The site on this PqqD family protein from Propionibacterium posed a problem of mixed chemistry. Its strands and loops presented small threonines and glycines beside aromatic rings, aliphatic side chains and a few charges, so a binder had to cover an uneven, partly greasy surface while accommodating its polar groups.

Target sequence: MTVLSKNVAVTSTAEGTVLLDTVRGVYWHVNPTAVRVIEALDRGRTLEEVGADIARDTGADPDHVLRDCVRLLADLRKARLIRRIR

The starting design, a helical minibinder of 69 residues: SVEEAVFRTLREYGGEYAELHIEALESLKERLRREAAGSEEAERRMEEEWARLLRRVLARADEQDRVIN

In silico complex, binder last:
Amino acid sequence: MTVLSKNVAVTSTAEGTVLLDTVRGVYWHVNPTAVRVIEALDRGRTLEEVGADIARDTGADPDHVLRDCVRLLADLRKARLIRRIR
Amino acid sequence: SVEEAVFRTLREYGGEYAELHIEALESLKERLRREAAGSEEAERRMEEEWARLLRRVLARADEQDRVIN
Repeated sequence: MTVLSKNVAVTSTAEGTVLLDTVRGVYWHVNPTAVRVIEALDRGRTLEEVGADIARDTGADPDHVLRDCVRLLADLRKARLIRRIR
Repeated sequence: SVEEAVFRTLREYGGEYAELHIEALESLKERLRREAAGSEEAERRMEEEWARLLRRVLARADEQDRVIN
């Protein structure tokens, strides 16, 4: 099940990734961590699983990373970029 | 052209990320061309959809510099 709405086009460049809502004509710039979270959810992983992986890879506090992931999903939903998740 | 006018407007209003957004539009156009290749009907439809997308982008040009971290 694809997390991003089907009307969202994704373009990645050296400076970052752009999510384009092709119905509304609105762009959103996201960082590589956001892309990593989106891709992990597309593969069926949980926020807890991908957050733990990010925290381990970066040496960051796991609780802080998980809160950031939750905020990321809330922002994506507010922007109408993701489909309904649970 | 309409496309050039849209890109100029994005540069004027798009702030720090204007060139990234233009690159994203160009990349999408290339993908749509590829998907439409081999059929005049598909190519015509792709061009109409592209023109409609550009009009939607132009209509929201002052809102284009959005970031999610």

Every structure and every effect on binding described here was computed, and none was measured.

At the start, the binder's second helix lay across target Thr11, Thr13, Val18 and Tyr27. Its third helix met the target's stretch from Thr22 to Tyr27, and its tail ran beside target Trp28 and His29. In each round, a script made changes to the template, the best design so far.

## Round 1: R31D

R31D was predicted to be tolerated, with no gain, and the template stayed. Binder Arg31, in the second helix, had only grazed target Ala9, which may explain why reversing its charge mattered little. The variant could not be placed reliably.

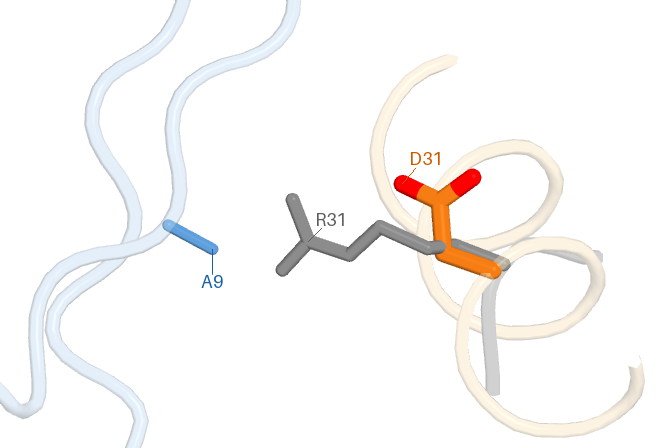
R31D beside target Ala9, with the old side chain in gray, the new one in orange and the target in blue. Here and below, any dashes link polar atoms that lie close in one sampled model; the text follows the consensus of the predictions, so the two can differ.

## Round 2: Y17S, S27T, V57I

Y17S, S27T and V57I left predicted affinity about the same and were dropped. Binder Tyr17, in a loop, had rested on target His29, Ser27 had brushed target Thr11, and Val57 had covered target Gly25 and Tyr27. The new contacts were too uncertain to interpret.

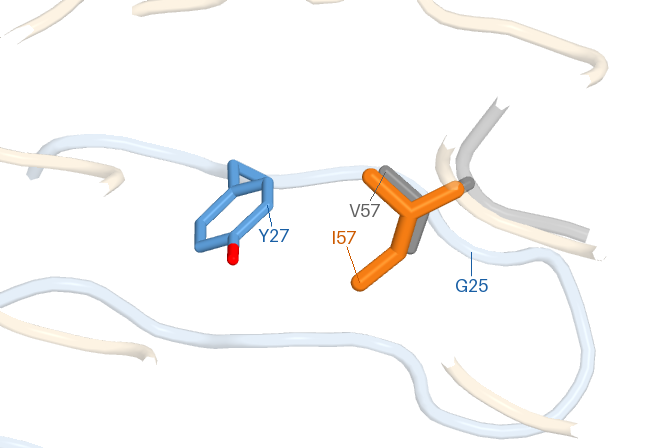
V57I with target Gly25 and Tyr27.

## Round 3: S27H, Q64F, V67I

With S27H, Q64F and V67I, the design was about as likely to bind, by the model, and the template stood. In the binder's tail, Gln64 had hydrogen-bonded to the backbone of target Gly25 and Tyr27, while Val67 had touched target His29. A phenylalanine side chain cannot make those bonds, but no dependable pose showed whether anything replaced them.

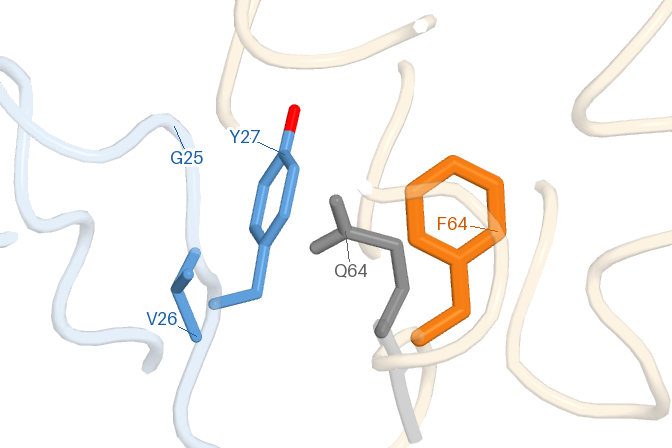
Q64F with target Gly25, Val26 and Tyr27.

## Round 4: R56M, V57N

R56M and V57N were predicted to weaken binding and were discarded. On the binder's third helix, Arg56 had hydrogen-bonded to the backbone of target Thr22 and Val23. Methionine lacks arginine's donor groups, and asparagine put a polar amide where Val57 had met target Tyr27. Either could have been costly, though the variant's placement was uncertain.

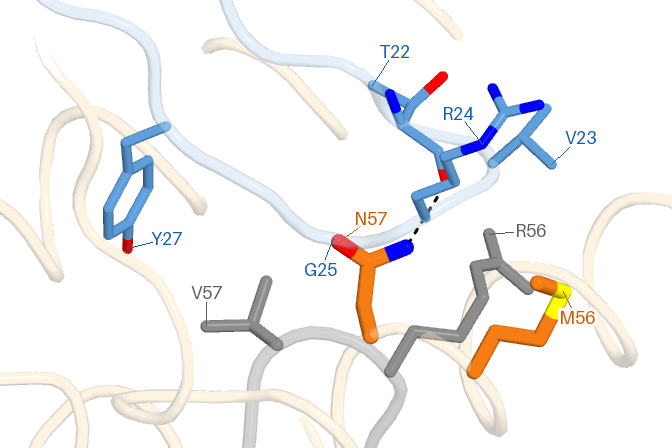
R56M and V57N with target Thr22 through Gly25 and Tyr27.

## Round 5: A24F, I68L

A24F with I68L was expected to have little effect on affinity, and neither was kept. Binder Ala24 had sat against target Thr11 and Val18, and Ile68 against target Trp28, Asp75 and Leu76. Without a trustworthy pose, it remained unclear how the much larger phenylalanine was accommodated.

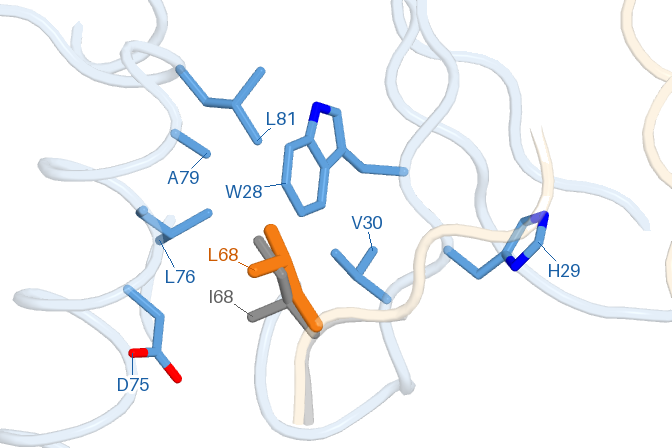
I68L among target residues including Trp28, His29, Asp75 and Leu76.

## Round 6: E26R, A37E, V67E

E26R, A37E and V67E were predicted to be neutral, leaving the template unchanged. Binder positions 26 and 37 made no lasting target contact before or after. Glu67 only skimmed target Trp28 and His29, suggesting that the valine's packing against that histidine had contributed little.

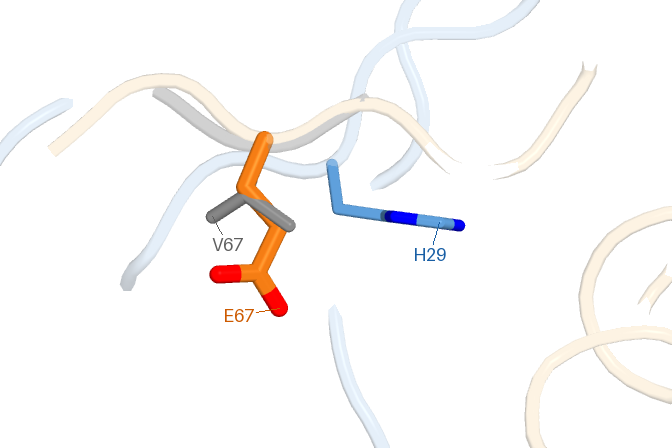
V67E beside target His29.

## Round 7: E23L, A24N, V67M

Predicted affinity decreased with E23L, A24N and V67M, which were set aside. Binder Glu23 had leaned on target Thr13, beside Ala24 on target Thr11 and Val18. Since phenylalanine had been tolerated at position 24, asparagine's polarity or weak helix preference was a likelier problem than its size. However, no change was isolated and no reliable pose emerged.

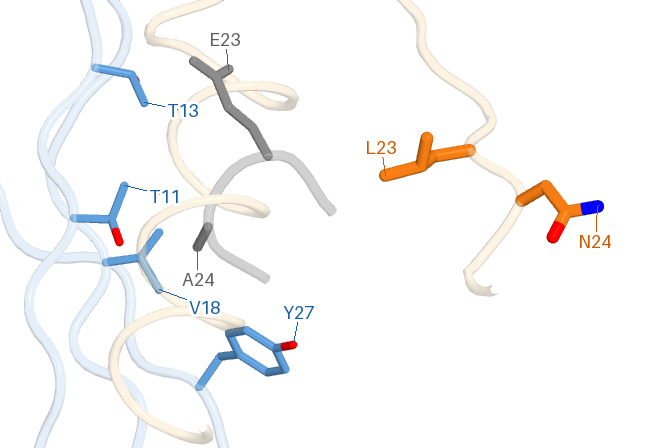
A24N and E23L laid onto the earlier design's pose, with target Thr11, Thr13, Val18 and Tyr27.

## Round 8: R66V

R66V was expected to enhance affinity and entered the template. In the binder's tail, Arg66 had lain against target Val26 and Trp28 and shared a backbone hydrogen bond with target His29. Val66 merely brushed that histidine. Elsewhere, binder His21 gained a backbone hydrogen bond to target Tyr27, while binder Leu20, Ala24 and Ile68 lost some packing. The local contacts did not explain the gain, which may have come from the interface settling differently.

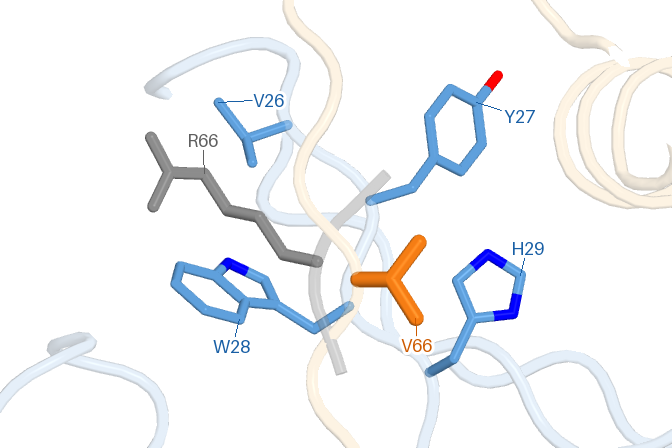
R66V with target Val26, Tyr27, Trp28 and His29.

## Round 9: L20V

L20V was predicted to be severely damaging and was rejected. Binder Leu20 had reached from the second helix to target Thr13 and Val18, and the variant had no convincing pose. Valine is shorter and branches nearer the backbone, so this particular template may have depended on leucine's reach.

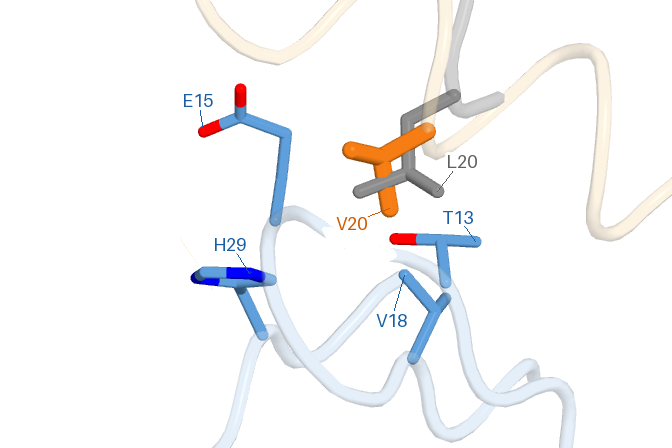
L20V with target Thr13, Glu15, Val18 and His29.

## Round 10: V6A, H21L

V6A and H21L made the design less likely to bind, by the model, and were not retained. Binder position 6, in the first helix, had no steady target contact. Leu21 still lay against target Tyr27 but lacked His21's hydrogen bonds to target Tyr27 and His29. Binder Arg56 and Gln64 also lost bonds to the target backbone. These losses may have outweighed new packing by binder Leu20 and Ala24, although an effect of V6A on the fold could not be excluded.

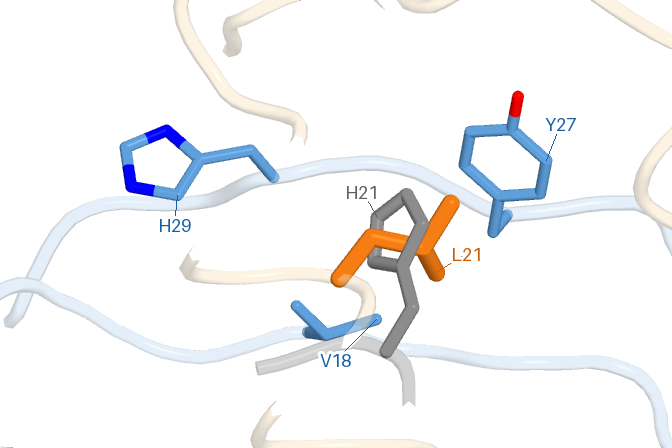
H21L with target Val18, Tyr27 and His29.

## Round 11: H21L, E23K, L28T

H21L, E23K and L28T were predicted to strengthen binding greatly, and all three joined the template. The pose shifted. Binder Leu21 rested on target Tyr27, Lys23 settled against target Thr11 and Thr13, which glutamate had only grazed, and position 28 moved from target Ala9 to Thr22. Binder Leu20 spread onto target Gly16, Thr17 and His29, while binder Arg56 and Gln64 gave up bonds to the target backbone.

Lysine's long hydrocarbon stem can cover threonine methyl groups, and the smaller Thr28 may have let the helix reseat. Because H21L had also appeared in a losing pair, the gain could be assigned only to the combination.

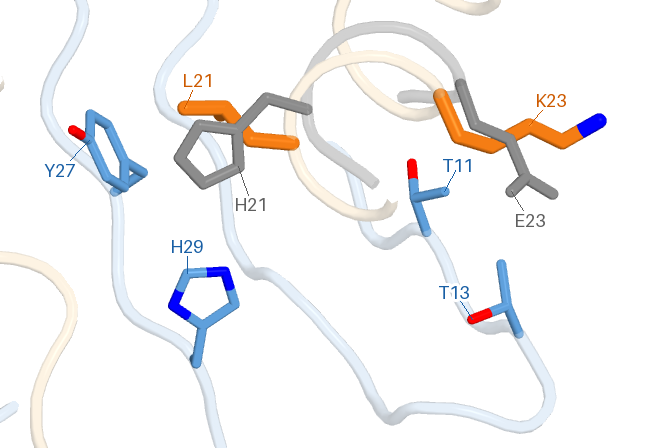
H21L and E23K with target Thr11, Thr13, Tyr27 and His29.

## Round 12: L20V, R60N

With L20V and R60N, predicted affinity increased, and both were carried forward. Binder Val20 kept contact with target Thr13, Gly16, Thr17 and Val18, releasing Thr11 and His29 and adding Glu15. On the third helix, binder Arg60 had touched target Val26 and sat near the equally positive target Arg24. Asn60 instead hydrogen-bonded to the backbone of target Gly25.

Relief of charge repulsion was a plausible contributor. L20V had been very costly in round 9, so either the shifted helix now suited valine or R60N compensated for it.

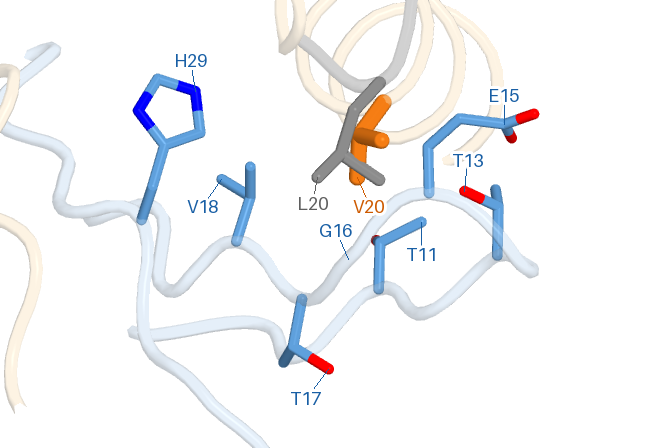
L20V with target Thr11, Thr13, Glu15 through Val18, and His29.

## Round 13: V67F

V67F was predicted to be tolerated without benefit, so the template kept valine. Binder Val67 had no persistent target contact by now, whereas Phe67 reached target Asn31. A ring against a polar loop residue probably buried little nonpolar surface.

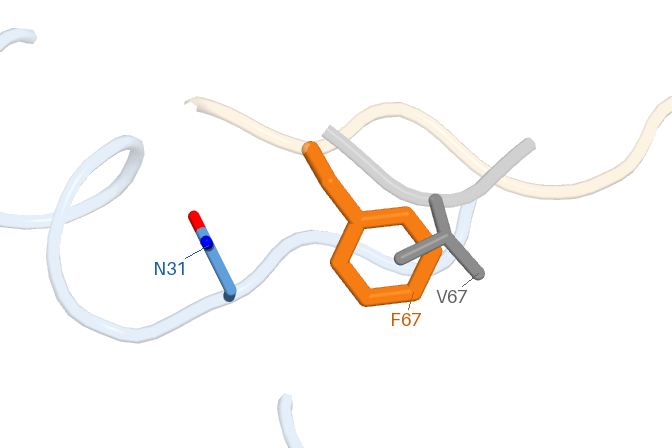
V67F beside target Asn31.

## Round 14: E43L, D65P, V66R

E43L, D65P and V66R were expected to reduce affinity and were dropped. Binder position 43 stayed clear of the target, and Pro65 lost aspartate's faint touch on target His29. Binder Arg66 and Ile68 regained their starting contacts, including backbone bonds with target His29, while binder Arg31 lost a hydrogen bond to target Thr22. As in round 8, the more closely attached tail belonged to the poorer design, though proline or Leu43 could also have been responsible.

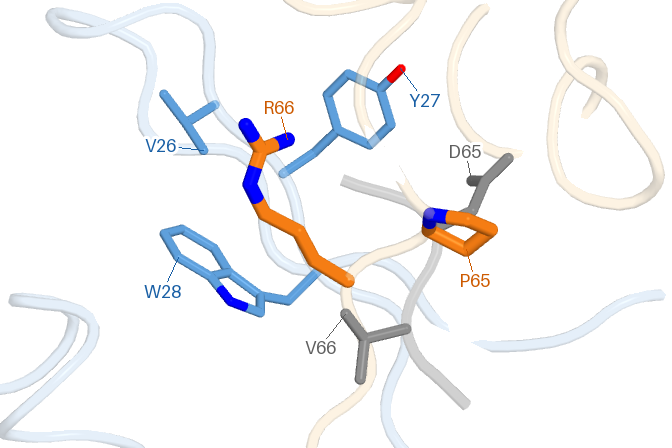
V66R and D65P, with the old binder laid onto the new pose beside target Val26, Tyr27 and Trp28.

## Round 15: T9I, E49R

Predicted affinity held steady with T9I and E49R, and the template remained. These positions, in the binder's first and third helices, made no regular target contact in either design.

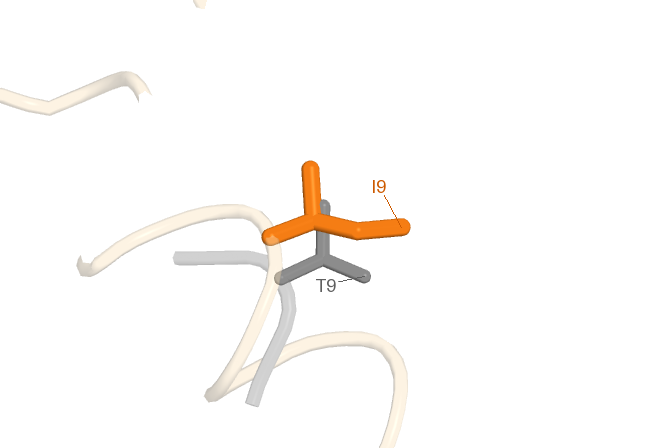
T9I, with no target residue near enough to be drawn.

## Round 16: V57I

V57I was predicted to weaken binding, so valine stayed. Both side chains lay against target Gly25 and Tyr27, leaving the loss unexplained by contacts. The extra carbon may have crowded a snug fit, a cost not seen in round 2, where the template differed and other changes came along.

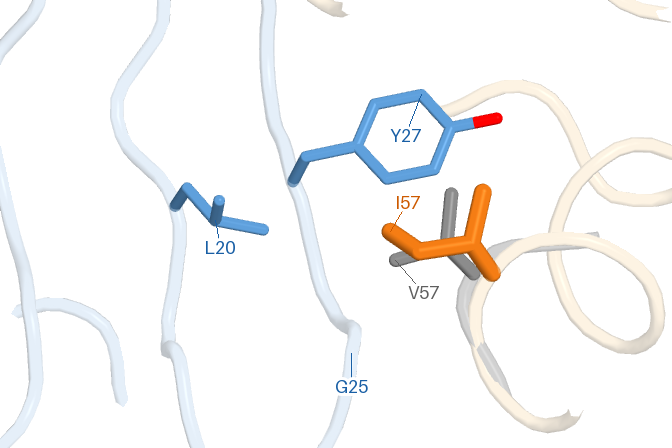
V57I with target Leu20, Gly25 and Tyr27.

## The final design

The best design came from round 12 and carried L20V, H21L, E23K, L28T, R60N and R66V. By the model, it was far more likely to bind than the starting design, and its interface was predicted with confidence.

Final sequence: SVEEAVFRTLREYGGEYAEVLIKALESTKERLRREAAGSEEAERRMEEEWARLLRRVLANADEQDVVIN

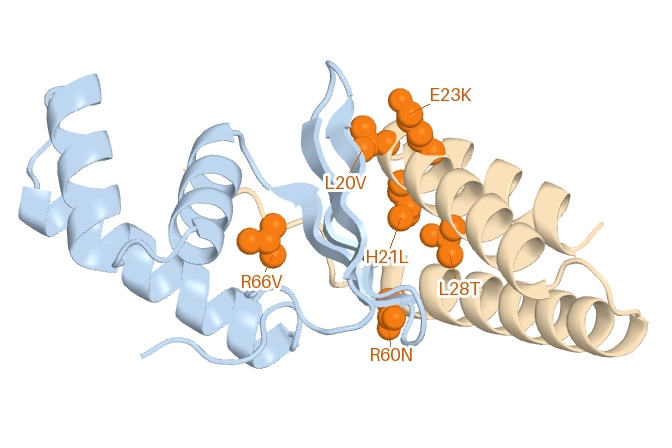
The final complex, with the target in pale blue, the binder in pale orange and side chains that differ from the start as orange spheres.

## What this target wanted

The predictions favored a second helix fitted closely to the target's strands. Nonpolar Val20 covered target Thr13 and Val18, Leu21 met target Tyr27, and Leu25 met target Leu20. Long-stemmed Lys23 and small Ala24 lay on target Thr11, while compact Thr28 and hydrogen-bonding Arg31 engaged target Thr22. On the third helix, the favored pattern was a hydrogen-bond donor at 56, valine at 57 and a neutral amide at 60, facing the target's loop around Gly25. In the tail, valine was preferred to arginine at 66, and position 67 accepted varied chemistry.

The predictions argued against enlarging binder position 57 and, more tentatively, against asparagine at 24 or 57 and positive charge at 60 near target Arg24. They did not reward extra tail contacts for their own sake. Above all, they favored choosing binder positions 20 and 21 together with the rest of the interface, since the same changes appeared in both losing and winning designs.